# Fitting an antibody to a partly nonpolar, partly charged surface

A surface that mixes oily side chains with charges of both signs poses a chemical problem: a binder must cover the nonpolar groups without stranding charged or hydrogen-bonding groups away from water. The target here, a regulatory protein from Alphaproteobacteria, presented such a site across its helices, loops and a strand. The binder was an antibody Fv.

Target sequence: MRMLKAGAVALIAVLPFAAHAEPYLLMAEEHGCYWCEKWNEEIAPIYPKTVEGRTAPLRRYDLHSETPDVVFERRVQYTPTFILVEDGKELGRIEGYPGEDFFWGLLTVMFQRAGIPLEEAS

Starting heavy and light chains: VH: EVQLVQSGAEVKKPGASVKVSCKASGYTLTDHYMHWVRQAPGQGLEWIGGISPEYGTAFYRRKFQGRVTMTADTSTSTVYMELSSLRSEDTAVYYCARSPKKKPLLDYWGQGTLVTVSS VL: DVQVTQSPSSLSASVGDRVTITCRSSESIDSKRAELGLSWYLHKPGKAPQLLIYEGSKRASGVPDRFSGSGSGTDFTLTISSLQPEDFATYYCQQFDGSIYTFGQGTKVEIK

All structures and changes in binding were computed, and none was checked by experiment. Numbering runs sequentially along each chain and follows no antibody scheme. Each trial edited the best design so far, called the template, and was compared with it.

## Trial 1: heavy-chain G50→Q

Heavy-chain G50→Q, in CDR-H2, was predicted to bind far worse and was not kept. The glycine had only grazed target F102, and the glutamine variant could not be placed reliably on the target. Glycine has no side chain, so one possible explanation is that there was no room for glutamine, although no modelled contact established this.

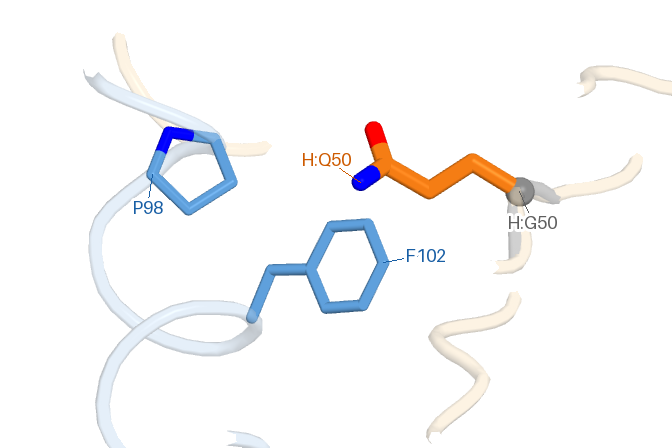
Heavy-chain G50→Q laid onto the template's pose, with the old residue in gray, the new one in orange, and target P98 and F102 in blue. In every panel, a dashed line is a polar contact in that particular model; only those that persist from model to model count as bonds in the text.

## Trial 2: heavy-chain Y55→G

Predicted affinity was lower with heavy-chain Y55→G, and the template stood. This CDR-H2 tyrosine had rested against target R93, L106, V109, M110 and R113. Its hydroxyl had hydrogen-bonded to the backbone of R93, and its own backbone to R113. Glycine only brushed V109 and R113.

Nearby, heavy-chain E54 gained a salt bridge with target R113, while heavy-chain Y33 lost a hydrogen bond to the backbone of target E95. The new contacts apparently could not replace a ring that covered nonpolar surface and also supplied a polar anchor.

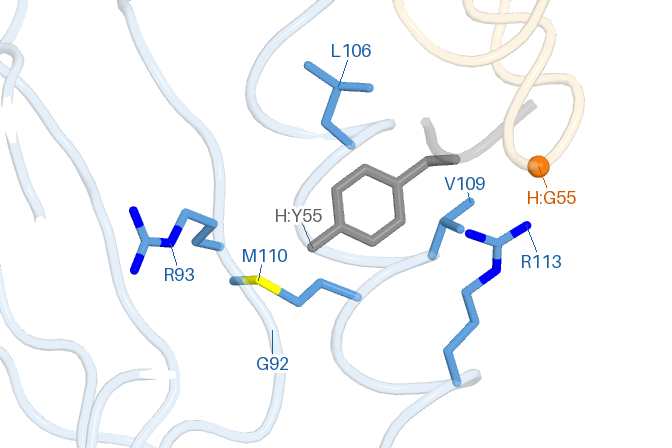
Heavy-chain Y55→G with target R93, L106, V109, M110 and R113.

## Trial 3: heavy-chain E54→R

Heavy-chain E54→R, a charge reversal in CDR-H2, was predicted to destabilize the complex severely and was discarded. The glutamate had formed a salt bridge with target R74 and a backbone hydrogen bond to target R113, while lying near the like charge of target E95. Arginine might have complemented E95, but it would also have brought a longer, positive side chain toward R74. Repulsion or crowding was plausible, though the variant gave no dependable structure in which to check either.

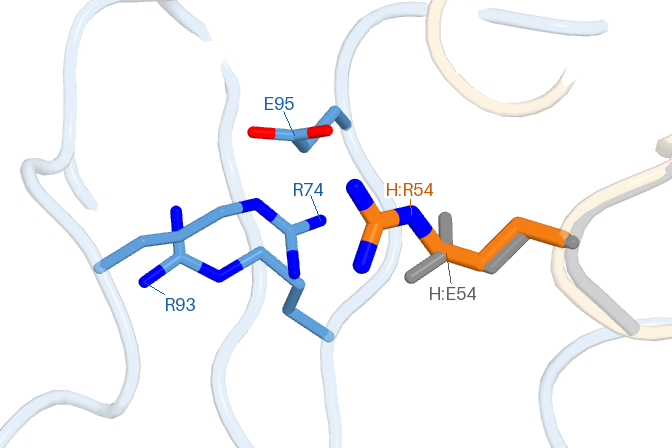
Heavy-chain E54→R laid onto the template's pose, with target R74, R93 and E95.

## Trial 4: heavy-chain Y33→F

With heavy-chain Y33→F, in CDR-H1, predicted affinity was much lower, so tyrosine stayed. Its ring had lain against target P98 and F102, and its hydroxyl had bonded to the backbone of target E95. Phenylalanine lacks only that hydroxyl, which suggested that the group mattered. The variant's binding geometry was uncertain, however, so the loss could not be pinned on that particular hydrogen bond.

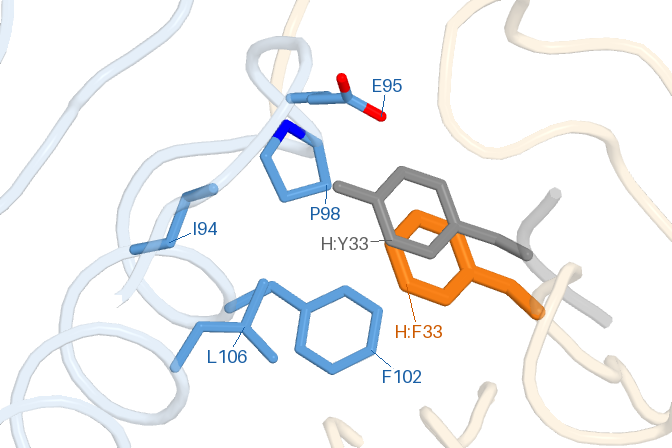
Heavy-chain Y33→F with target E95, P98 and F102.

## Trial 5: heavy-chain Y55→R

Heavy-chain Y55→R was predicted to bind far worse and was dropped. No trustworthy arrangement of the complex emerged. The tyrosine had occupied a nonpolar patch formed by target L106, V109 and M110, flanked by target R93 and R113. Arginine has ample length, but its charge was probably ill suited both to the patch and to those positive neighbours.

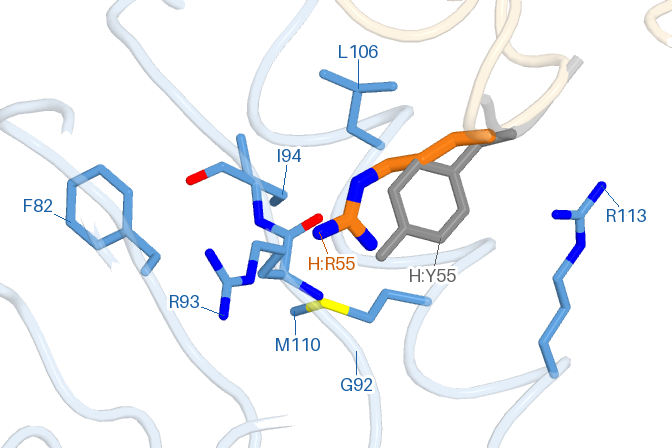
Heavy-chain Y55→R laid onto the template's pose, with target R93, L106, M110 and R113.

## Trial 6: heavy-chain K101→L

In CDR-H3, heavy-chain K101→L was predicted to destabilize the complex, and lysine was retained. The lysine had lain along target E95 and formed a salt bridge with it, despite being near positive target R74. Leucine still touched E95 but removed both the attraction and the repulsion. In this template, the attraction seemed to have been worth more.

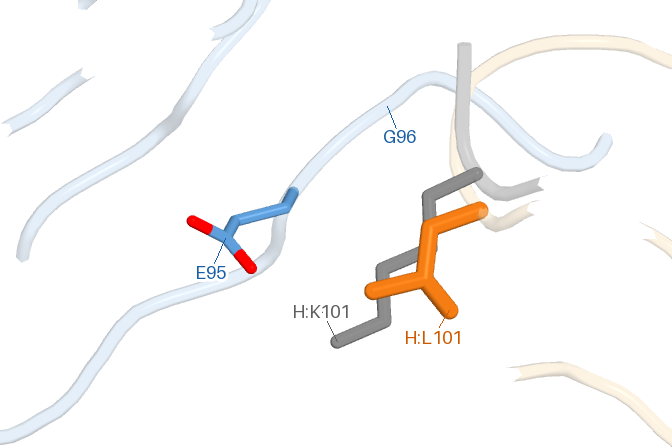
Heavy-chain K101→L with target E95 and G96.

## Trial 7: heavy-chain E54→Y

Predicted affinity fell sharply with heavy-chain E54→Y, leaving the template as it was. Tyrosine could not reproduce the glutamate's salt bridge with target R74, and the variant's position on the target was unresolved. Since a neutral replacement had now fared badly too, repulsion alone was an unlikely explanation at this position. Arginine and tyrosine both removed an acid and added bulk, and either change could have been responsible.

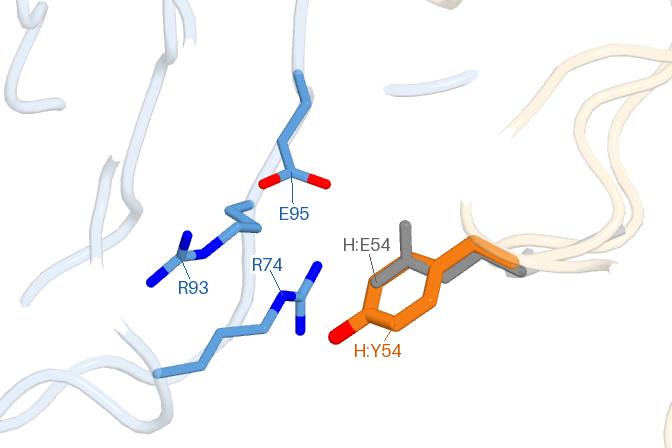
Heavy-chain E54→Y laid onto the template's pose, with target R74, R93 and E95.

## Trial 8: heavy-chain T57→V

Heavy-chain T57→V, in CDR-H2, was predicted to bind better and became the template. Threonine had contacted target G105 and L106. Valine kept those contacts and extended them to F102 and V109 along the same helix.

The two side chains have nearly the same shape, but valine carries a methyl where threonine has a hydroxyl. That hydroxyl had made no hydrogen bond to the target, so the edit probably exchanged a polar group that was costly to bury for one that matched the nonpolar helix face.

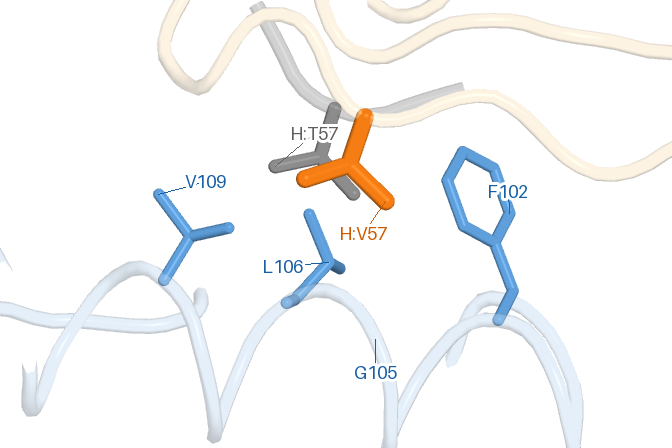
Heavy-chain T57→V with target F102, G105, L106 and V109.

## Trial 9: heavy-chain Y55→L

Heavy-chain Y55→L lowered predicted affinity and was not carried forward. Leucine preserved packing against target L106, V109 and R113, but lost the contact with M110 and the hydrogen bonds to R93 and R113. Together with the glycine and arginine variants, this suggested that nonpolar character met only part of the need. Tyrosine also offered reach, a flat ring and a polar tip.

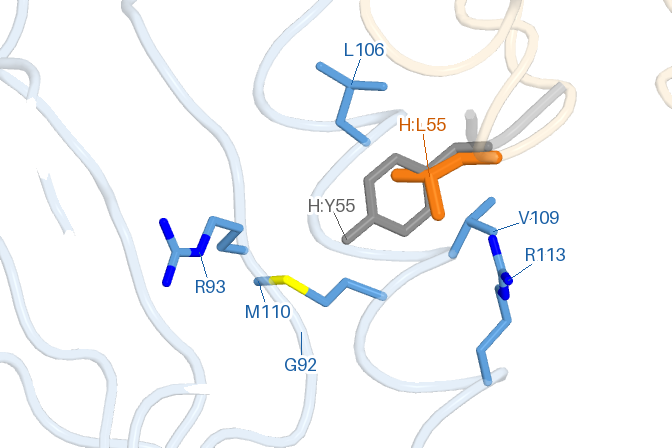
Heavy-chain Y55→L with target R93, L106, V109, M110 and R113.

## Trial 10: light-chain R33→I

Light-chain R33→I, in CDR-L1, left predicted affinity about the same, and the template kept arginine. Where arginine had leaned on target Y34, isoleucine also reached W35 and K38. Light-chain K32 and L36 gained contacts with target Y34 and W35, respectively.

Meanwhile, target E95 lost its hydrogen bond with heavy-chain Y33 and its salt bridge with heavy-chain K101, and light-chain F96 came away from target P98. The local gains may have been cancelled by losses elsewhere.

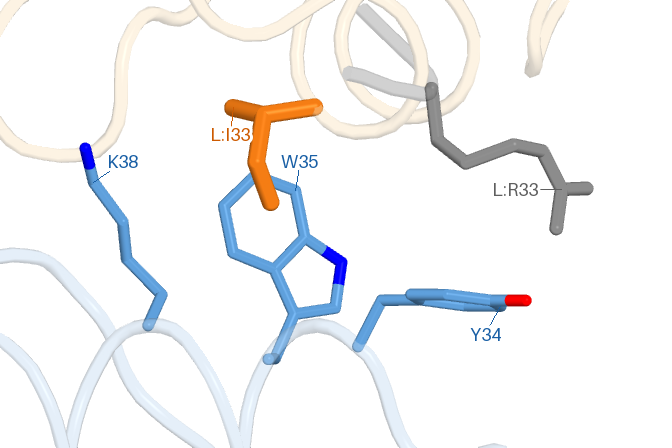
Light-chain R33→I, with the old binder laid onto the new pose beside target Y34, W35 and K38.

## Trial 11: light-chain F96→Y

Light-chain F96→Y, in CDR-L3, was predicted to destabilize the complex greatly and was set aside. Phenylalanine had nestled against target W35, P98 and G99. Tyrosine kept W35 and hydrogen-bonded to the backbone of P98, but gave up the packing on P98 and G99. Heavy-chain Y33 also lost its hydrogen bond to target E95, and heavy-chain K101 its packing there. Accommodating the hydroxyl may have shifted the interface at a cost greater than the new bond repaid.

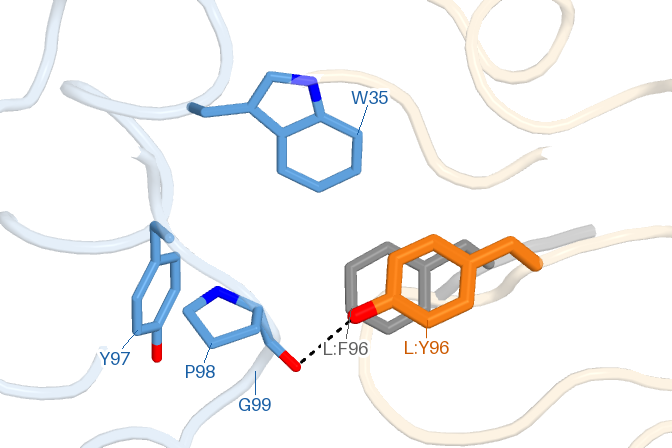
Light-chain F96→Y with target W35, Y97, P98 and G99.

## Trial 12: light-chain G98→D

Light-chain G98→D, also in CDR-L3, was predicted to stabilize the complex and joined heavy-chain T57→V in the template. Glycine had made a backbone-to-backbone hydrogen bond with target E100. Aspartate bonded to that backbone through its side chain, and neighbouring light-chain S99 gained a hydrogen bond to the backbone of target P98.

There were apparent costs. The new acid lay near target E42 and E100, heavy-chain Y33 lost its bond to target E95, and light-chain F96 lost contact with target G99. Replacing a flexible glycine may have steadied the loop, but the contacts alone did not clearly explain the gain.

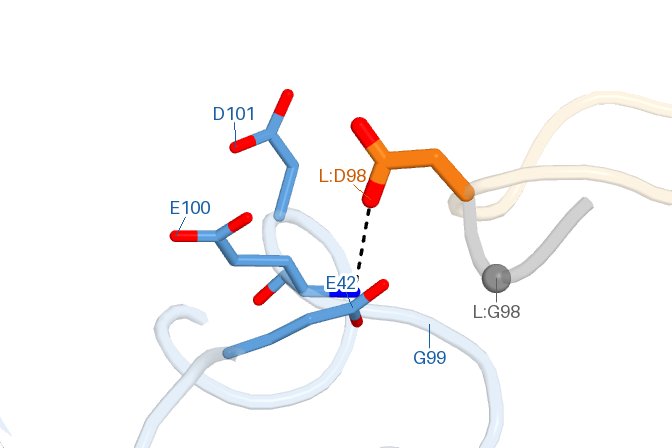
Light-chain G98→D with target E42, G99, E100 and D101.

## Trial 13: heavy-chain K102→T

Predicted affinity was higher with heavy-chain K102→T, and this CDR-H3 edit was added to the template. Lysine had touched target Y78 without forming a salt bridge, whereas threonine fitted against both Y78 and E95. A short, branched side chain has less freedom to lose on binding, which may have helped alongside the added contact. Unlike heavy-chain K101 in trial 6, this lysine had no charge pairing to give up.

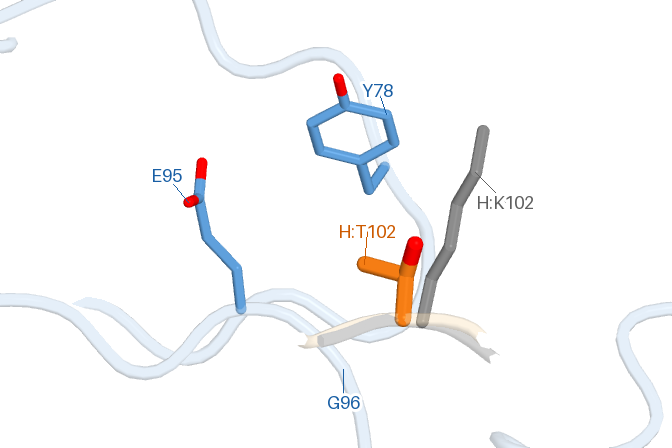
Heavy-chain K102→T with target Y78, E95 and G96.

## Trial 14: heavy-chain I51→L

The heavy-chain I51→L variant was predicted to bind about as well as the template and was not adopted. Both residues made only glancing contact with target F102 from CDR-H2. Heavy-chain T102 lost its packing against target E95 without evident cost, a reason for caution about crediting that contact with the gain in trial 13.

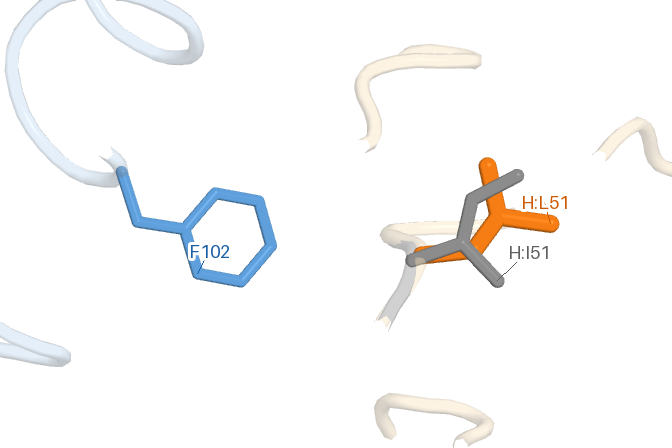
Heavy-chain I51→L with target F102.

## Trial 15: heavy-chain S52→M

Heavy-chain S52→M, in CDR-H2, was predicted to bind much worse, so serine remained. Serine had scarcely reached target F102 and L106, while methionine pressed against both. Heavy-chain K101 gained a salt bridge with target E95, and heavy-chain T102 lost its contact there. These mostly favorable-looking changes did not account for so large a drop. The longer side chain may have strained the surrounding loop.

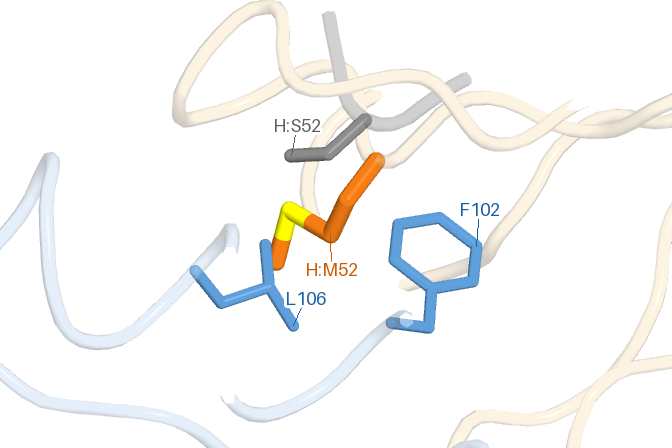
Heavy-chain S52→M with target F102 and L106.

## Trial 16: heavy-chain F59→W

Predicted affinity was essentially unchanged by heavy-chain F59→W, and the template stood. This CDR-H2 phenylalanine had rested on target F102, and tryptophan covered D101 as well. The larger ring was accommodated, but covering an acidic residue presumably offered little hydrophobic benefit.

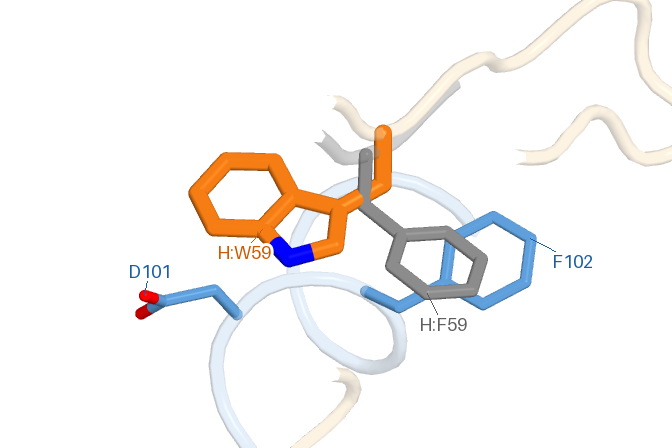
Heavy-chain F59→W with target D101 and F102.

## Trial 17: heavy-chain F59→Y

Heavy-chain F59→Y was predicted to leave the complex about as stable as before and was not kept. Tyrosine retained the contact with target F102 and added packing and a hydrogen bond with D101. Such a bond can merely replace bonds to water, which may explain the even result. The three aromatic residues all contacted F102, suggesting that this shared contact was sufficient.

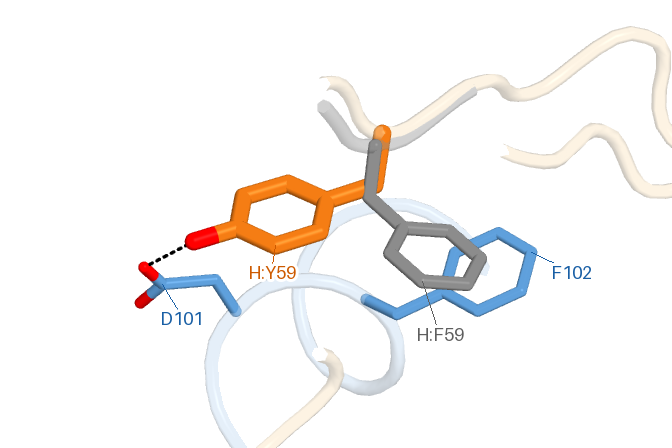
Heavy-chain F59→Y with target D101 and F102.

## Heavy-chain T57→V + heavy-chain K102→T + light-chain G98→D

The best design combined these three edits. It was predicted to bind far better than the start, and its interface was modelled with confidence.

Final heavy and light chains: VH: EVQLVQSGAEVKKPGASVKVSCKASGYTLTDHYMHWVRQAPGQGLEWIGGISPEYGVAFYRRKFQGRVTMTADTSTSTVYMELSSLRSEDTAVYYCARSPKTKPLLDYWGQGTLVTVSS VL: DVQVTQSPSSLSASVGDRVTITCRSSESIDSKRAELGLSWYLHKPGKAPQLLIYEGSKRASGVPDRFSGSGSGTDFTLTISSLQPEDFATYYCQQFDDSIYTFGQGTKVEIK

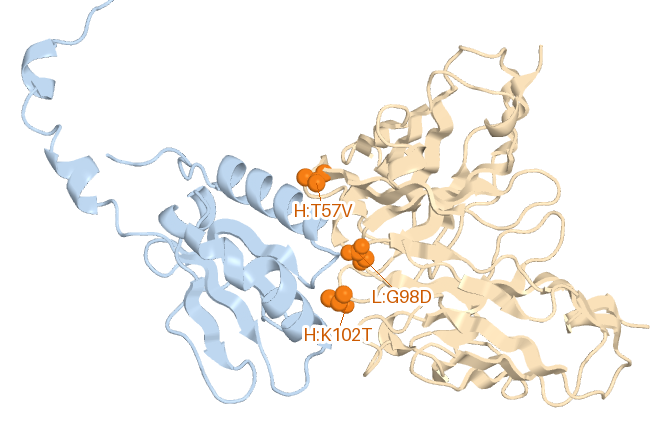
The whole final complex, with the target in pale blue, the binder in pale orange and the side chains that differ from the start as orange spheres.

## What this target wants from a binder

The predictions favored nonpolar cover for the target helix bearing F102, G105, L106, V109 and M110. On the heavy chain, this meant valine at 57, an aromatic ring at 59, and tyrosine at 55, whose hydroxyl also reached the backbone of target R93. Heavy-chain 33 strongly favored tyrosine over phenylalanine, although its hydrogen bond to target E95 was absent from the final model.

Around target Y34, W35 and P98, the interface was carried by heavy-chain P104 and light-chain R33, L36 and F96. The predictions favored a ring without a hydroxyl at light-chain 96 and aspartate over glycine at light-chain 98. Light-chain D30 paired with target K38 in the final model but was never varied. Near target R74, Y78 and E95, the favored heavy-chain residues were threonine at 102, glutamate at 54 and lysine at 101, though the latter two no longer showed their starting salt bridges.

The predictions argued against large side chains at heavy-chain 50 and 52, against bulky replacements for heavy-chain E54, and against giving up either heavy-chain Y33 or Y55. An added contact or hydrogen bond did not by itself raise predicted affinity. The favored edits all introduced compact side chains and left the aromatic residues of the interface in place.